The target is the transposase for IS658 (divided with OB1719 and OB1720), from Bacillota.

Target sequence: MSYKHLTTFERARIETLYDQGKSIRTIPEKLDRSPSTISREINRNLQDDSYTSEHAQDNYIHRRSH

Starting minibinder sequence: SPRERRARRARRIARELRRLGDELLRYPDDRRRNRYLASYADAAEEIIRENPAPSTEELDAMEAVVVLARRHLRRVRALQ

Folding the sequences together gives this model.
Amino acid sequence: MSYKHLTTFERARIETLYDQGKSIRTIPEKLDRSPSTISREINRNLQDDSYTSEHAQDNYIHRRSH
Amino acid sequence: SPRERRARRARRIARELRRLGDELLRYPDDRRRNRYLASYADAAEEIIRENPAPSTEELDAMEAVVVLARRHLRRVRALQ
Repeated sequence: MSYKHLTTFERARIETLYDQGKSIRTIPEKLDRSPSTISREINRNLQDDSYTSEHAQDNYIHRRSH
Repeated sequence: SPRERRARRARRIARELRRLGDELLRYPDDRRRNRYLASYADAAEEIIRENPAPSTEELDAMEAVVVLARRHLRRVRALQ
């Protein structure tokens, strides 16, 4: 598989960095992921301008189970 | 060596996740989130079994769960 899904740990890391106010350019560098992958992940899972790993993980699981 | 330092850090994180998860499961408030956070102990142990010296990026991601779990544990303790 040439495409790697974000891990549950990576989603937790996104949450901590986002809560610290890190930019959308900094978070991909910290995770060693492409900016487009991280931007899409965050935008897809925002709630009231906030990202939580539990919500994001629930959405990911729901998308794969349908 | 740098590899051994990463391996020791991985084991410390896994032990801390297990401790936090076991503690969270003792609280009746917010059982769904407690189980969610506790599941990371199993996930971390499996990752380390397959890769004993994860990259710094992987370790930072694993430690992020420790931060979240500690914060949540403080929250459920305050509800006692």

All structures and effects described here come from computation, and none has been measured in an experiment.

## Mutant 1: Y36H

Can histidine stand in for Tyr36 on the binder's second helix? Y36H performs on a par with the start in silico, so the start remains the working design. Tyr36 rests against target Glu54 and Gln57. The mutant cannot be placed reliably, leaving it unclear whether the smaller ring does the same.

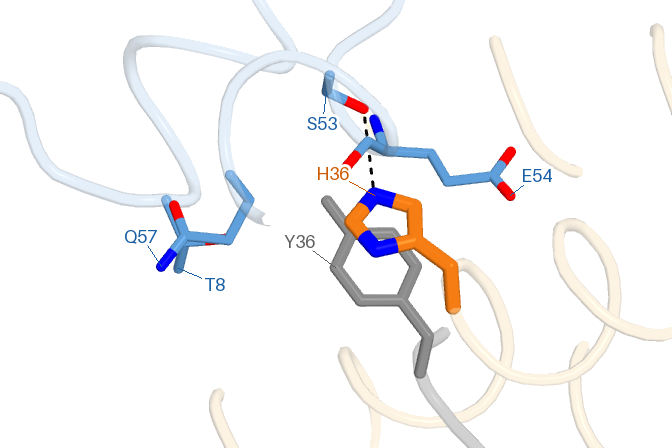
Y36H near target Thr8, Ser53, Glu54 and Gln57, with the old side chain gray, the new one orange and target residues blue. Here and below, any dashes link polar atoms that lie close in one sampled model; a bond that most other predictions lack is treated as absent in the text.

## Mutant 2: L17R

What does a positive charge do at position 17 of the binder's first helix? L17R is computed to be unfavorable. Leu17 only grazes target Phe9, and the arginine's placement is uncertain. A charged group may be ill suited to the surroundings of that nonpolar ring.

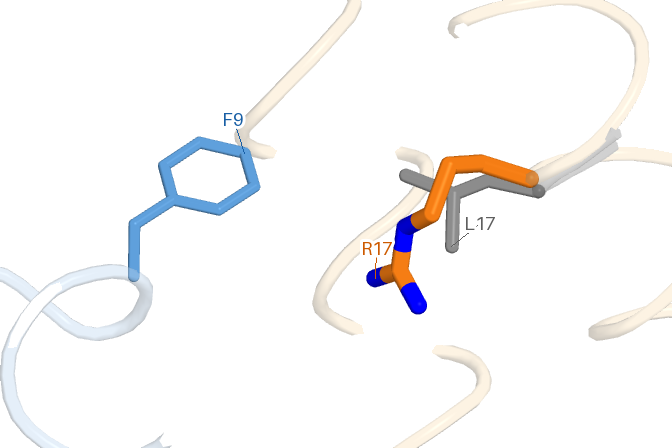
L17R beside target Phe9.

## Mutant 3: M62V

What happens when Met62, on the binder's third helix, becomes valine? The modelled interaction gets weaker with M62V. Methionine lies against target Phe9. A short, branched valine might not reach the ring, though there is no dependable structure to confirm this.

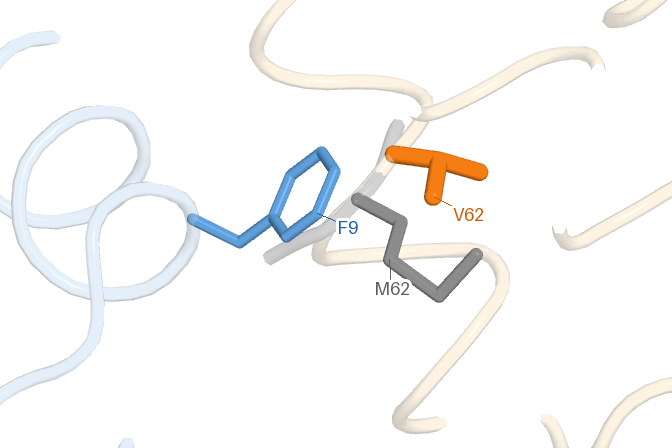
M62V with target Phe9.

## Mutant 4: L68F

How does an aromatic ring fare at binder position 68? L68F underperforms the working design in silico. Leu68, on the third helix, fits against Ala12, Glu15 and Thr16 along a target helix. The mutant's geometry is unresolved, but phenylalanine may be the wrong shape for that surface.

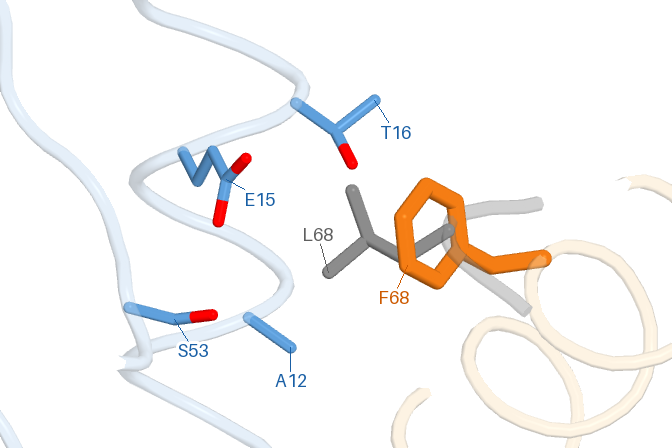
L68F near target Ala12, Glu15, Thr16 and Ser53.

## Mutant 5: Y40T+E57N

What follows from pairing threonine at binder position 40 with asparagine at 57? Y40T+E57N outperforms the start by a wide margin in silico and becomes the working design.

On the second helix, Tyr40 contacts target Thr8 and Phe9 and hydrogen-bonds to the side chain and backbone of Thr8, whereas Thr40 hardly reaches either residue. On the third, Glu57 only brushes target Lys30 and Asp32, whereas Asn57 hydrogen-bonds to target Arg13 and the backbone of Leu31. Elsewhere, binder Arg33 gains packing and a backbone hydrogen bond with target Glu54, and binder Tyr36 gains a hydrogen bond to target Thr8. Shedding a bulky ring and an acid near Asp32 may let the helices settle better, but neither change can be credited alone.

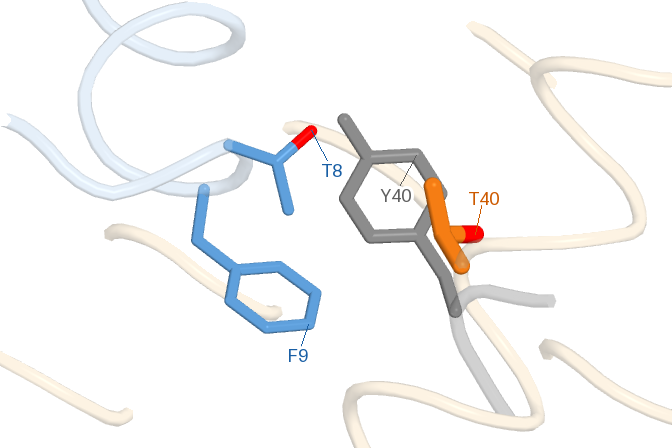
Y40T beside target Thr8 and Phe9.

## Mutant 6: V65Y

How does the interface respond to tyrosine at position 65 of the binder's third helix? V65Y makes the modelled interaction much weaker. Val65 sits against target Phe9 and Ala12. No trustworthy arrangement emerges for the mutant, so crowding by the large, polar-tipped ring is only an inference.

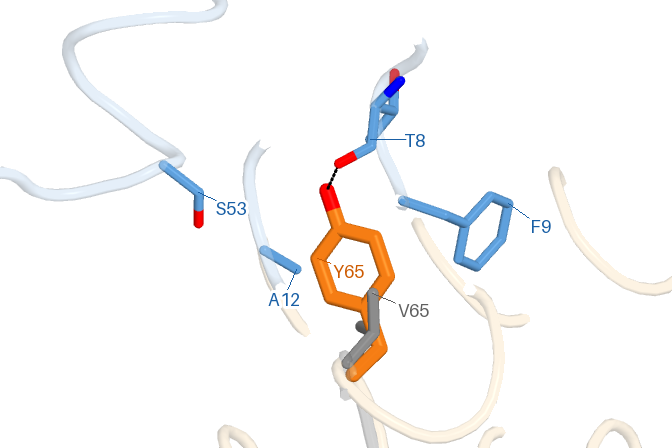
V65Y near target Thr8, Phe9, Ala12 and Ser53.

## Mutant 7: L68Y

What does tyrosine do in place of binder Leu68? L68Y is computed to be strongly unfavorable. Leucine still lies along target Ala12, Glu15 and Thr16, while the tyrosine's contacts cannot be established. Together with L68F, this suggests that the patch accommodates flat rings poorly.

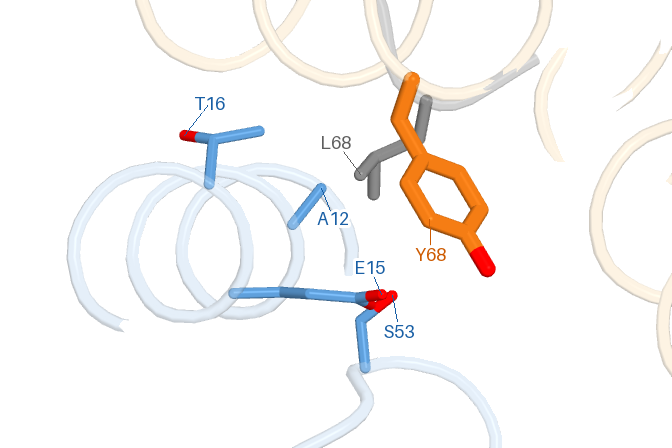
L68Y laid onto the earlier design's pose, with target Ala12, Glu15, Thr16 and Ser53.

## Mutant 8: L68M

Does flexible methionine suit binder position 68? L68M falls far short of the working design in silico. Met68 keeps contact with target Ala12 and Glu15 but gives up Thr16. Binder Ala64 also loses its packing against target Ala12, and binder Arg33 its backbone hydrogen bond with target Glu54. Leucine's branched shape appears to matter beyond its nonpolar character.

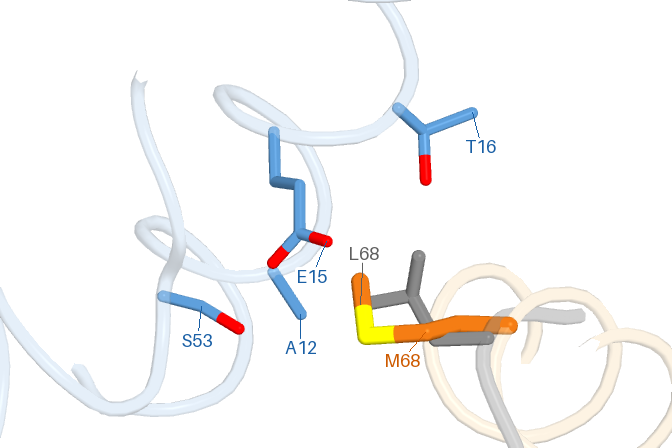
L68M with target Ala12, Glu15, Thr16 and Ser53.

## Mutant 9: R32I

What if Arg32, on the binder's second helix, becomes nonpolar? With R32I, the modelled interaction gets weaker. Arginine leans on target Glu54 and forms salt bridges with it and Asp58. Isoleucine makes no lasting target contact, and neighboring Arg33 loses its backbone hydrogen bond with Glu54. The missing charge pairing is the likely cost.

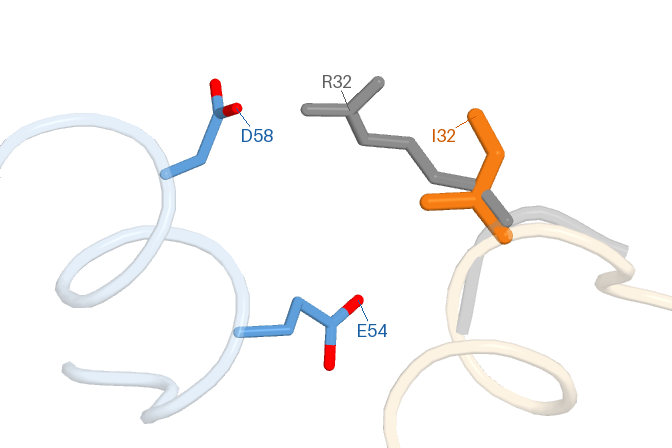
R32I near target Glu54 and Asp58.

## Mutant 10: V65F

How does a ring without a hydroxyl fare at binder position 65? V65F underperforms in silico. Like valine, Phe65 contacts target Phe9 and Ala12, and binder Thr40 now meets Phe9 too. However, binder Arg33 loses its salt bridge to target Glu15 and its backbone hydrogen bond with Glu54, while binder Tyr36 loses a hydrogen bond to target Ser53. The added bulk seems to disturb the second helix's polar contacts.

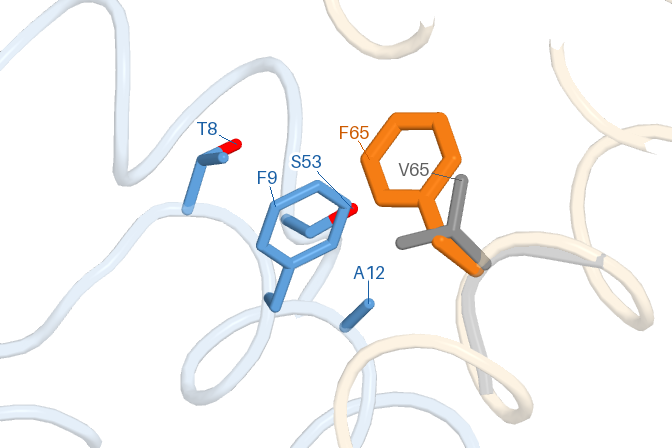
V65F among target Thr8, Phe9, Ala12 and Ser53.

## Mutant 11: A61N

What does an amide do at position 61 of the binder's third helix? A61N is computed to be favorable and joins the working design. Alanine contacts only target Phe9. Asparagine keeps that contact, reaches target Glu10 and hydrogen-bonds to Arg13, although binder Ala44 loses its packing with Phe9. A neutral group that can both donate and accept hydrogen bonds plausibly suits a site flanked by opposite charges.

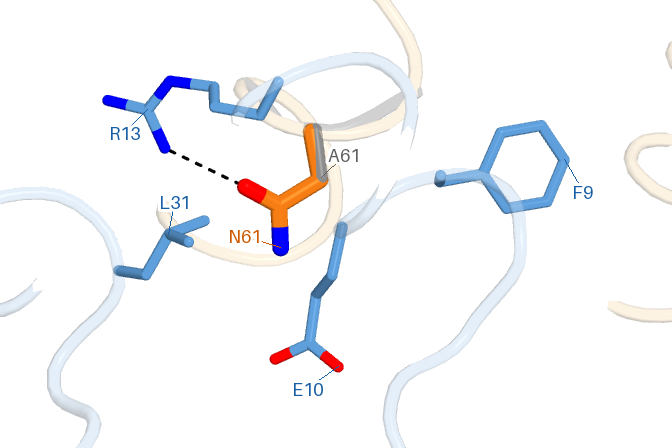
A61N with target Phe9, Glu10, Arg13 and Leu31.

## Mutant 12: N61M

How does a longer, nonpolar side chain compare with binder Asn61? The modelled interaction gets much weaker with N61M. Methionine spreads across target Phe9, Glu10, Arg13 and Leu31, but the hydrogen bond to Arg13 disappears. Broader packing apparently cannot make up for covering charged residues without offering a polar partner.

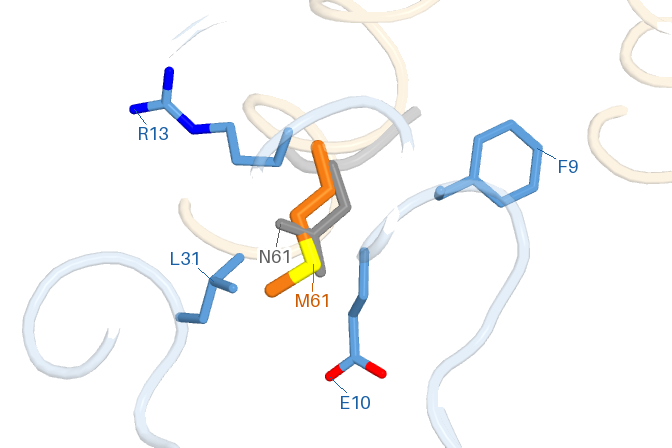
N61M near target Phe9, Glu10, Arg13 and Leu31.

## Mutant 13: D60E+N61V

What comes of glutamate at binder position 60 together with valine at 61? D60E+N61V greatly underperforms in silico. Asp60 scarcely meets target Arg13, whereas Asn61 hydrogen-bonds to it, which a valine side chain cannot do. That makes position 61 the likelier cause, but the changes come together and the mutant's contacts are uncertain.

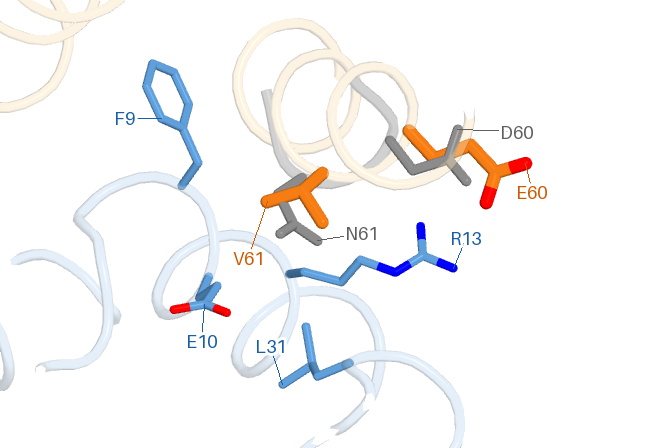
D60E+N61V with target Phe9, Glu10, Arg13 and Leu31.

## Mutant 14: Y36S+N61D

How does the binder fare with serine at 36 and aspartate at 61? Y36S+N61D is computed to be highly unfavorable. Tyr36 hydrogen-bonds to target Thr8 and Ser53 and lies against Ser53, Glu54 and Gln57. Serine is probably too short to span these, and aspartate would bring negative charge toward target Glu10. Without a reliable structure, neither explanation can be singled out.

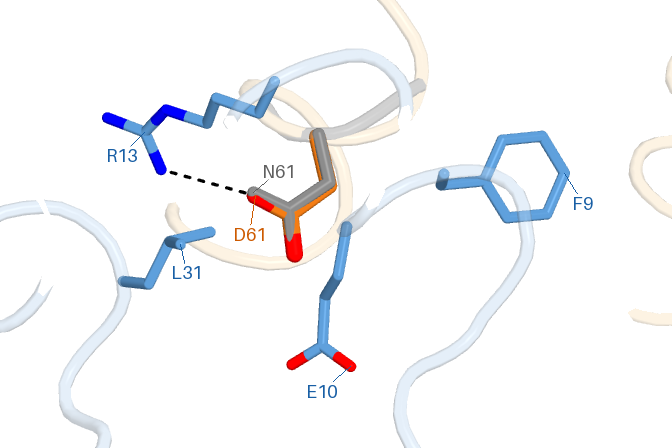
N61D near target Phe9, Glu10, Arg13 and Leu31.

## Mutant 15: D60S

Does the charge on binder Asp60 matter? D60S leaves the modelled interaction essentially unchanged and is not carried forward. Serine, like aspartate, only skims target Arg13, and binder Ala44 regains its contact with target Phe9. The charge appears to contribute little in this design.

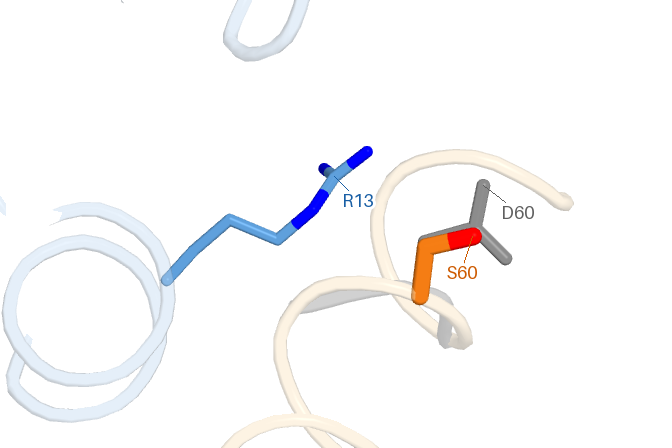
D60S beside target Arg13.

## Mutant 16: D60V

What does a branched, nonpolar residue do at binder position 60? D60V is computed to be about neutral, and Asp60 stays. Valine settles against target Arg13, which aspartate hardly reaches, but the added contact brings no evident benefit.

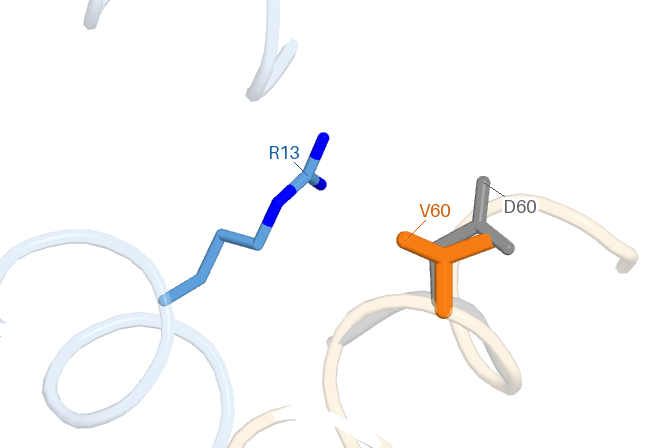
D60V with target Arg13.

## Mutant 17: N57Q+N61D

What happens when binder Asn57 lengthens to glutamine and Asn61 becomes aspartate? N57Q+N61D makes the modelled interaction far weaker. In the working design, Asn57 lightly touches target Arg13, Lys30 and Leu31; Gln57 hydrogen-bonds to the Lys30 backbone. Asp61 stays against target Phe9 and trades the hydrogen bond with Arg13 for a salt bridge, but sits close to negatively charged Glu10.

Binder Leu68 also loses target Thr16, and binder Arg71 loses a salt bridge to target Glu15. Repulsion from Glu10 would fit both mutants containing N61D, though neither isolates it.

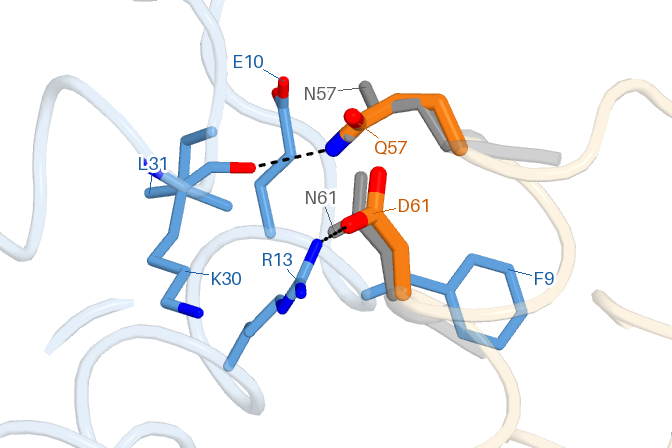
N57Q+N61D with target Phe9, Glu10, Arg13, Lys30 and Leu31.

## Mutant 18: D60E

What does glutamate at binder position 60 do alone? D60E roughly matches the working design in silico and is not adopted. The longer acid reaches target Arg13, packing against it and forming a salt bridge, so the contacts do not explain the flat result. It does point to N61V as the main liability in D60E+N61V.

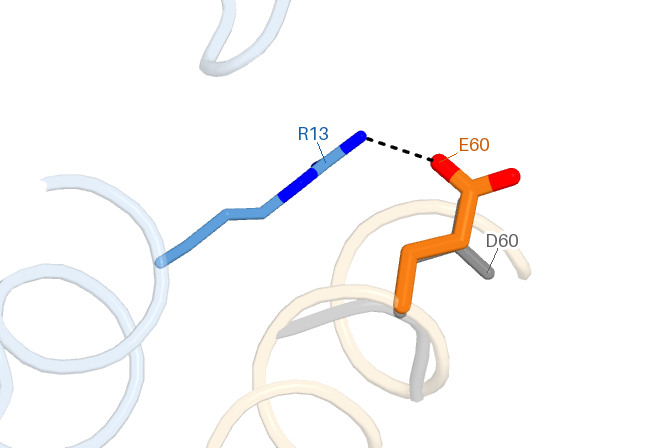
D60E next to target Arg13.

## Mutant 19: V65A

What is the effect of trimming binder Val65 to alanine? V65A outperforms the working design in silico and is kept. Ala65 retains target Phe9 but gives up Ala12, and binder Tyr36 loses its hydrogen bond to target Thr8. In exchange, binder Leu17, Thr40 and Ala44 all close against Phe9. A smaller side chain probably lets that ring sit deeper among the binder's helices, consistent with the results for V65F and V65Y.

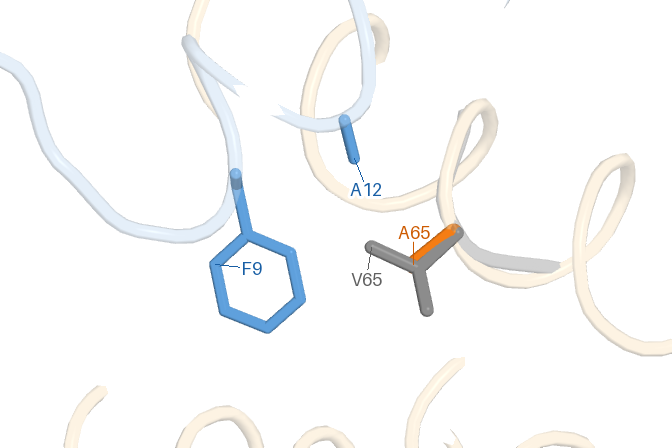
V65A beside target Phe9 and Ala12.

## What the target wants

The best design overall carries Y40T+E57N+A61N+V65A and far outperforms the start in silico, with a confidently predicted interface.

Final sequence: SPRERRARRARRIARELRRLGDELLRYPDDRRRNRYLASTADAAEEIIRENPAPSTNELDNMEAAVVLARRHLRRVRALQ

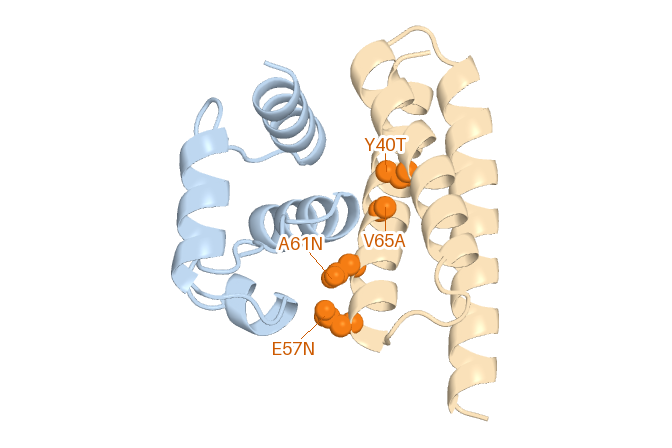
The whole final complex, with the target pale blue, the binder pale orange and side chains that differ from the start as orange spheres.

The predictions favor a largely nonpolar pocket around target Phe9, lined by binder Leu17, Thr40, Ala43, Ala44, Ile47, Asn61, Met62 and Ala65. They prefer a small side chain at 65, methionine over valine at 62, and a neutral amide at 61, which in the final model also lies against target Glu10 and Arg13. Binder Thr40 and Asn57 are supported only as a pair. At binder position 68, leucine is the best tested fit for target Ala12, Glu15 and Thr16.

Around this core, the models favor arginines facing the target's acids: binder Arg33 pairs with target Glu15 and Glu54, binder Arg71 pairs with target Asp19, and binder Arg32 is preferred to isoleucine. Binder Tyr36 covers target Ser53, Glu54 and Gln57, though histidine does about as well in the starting design. Binder position 60 tolerates every single change tried.

On the binder, the predictions argue against aromatic rings at 65 or 68, methionine at 61 or 68, arginine at 17 and, less directly, valine or aspartate at 61.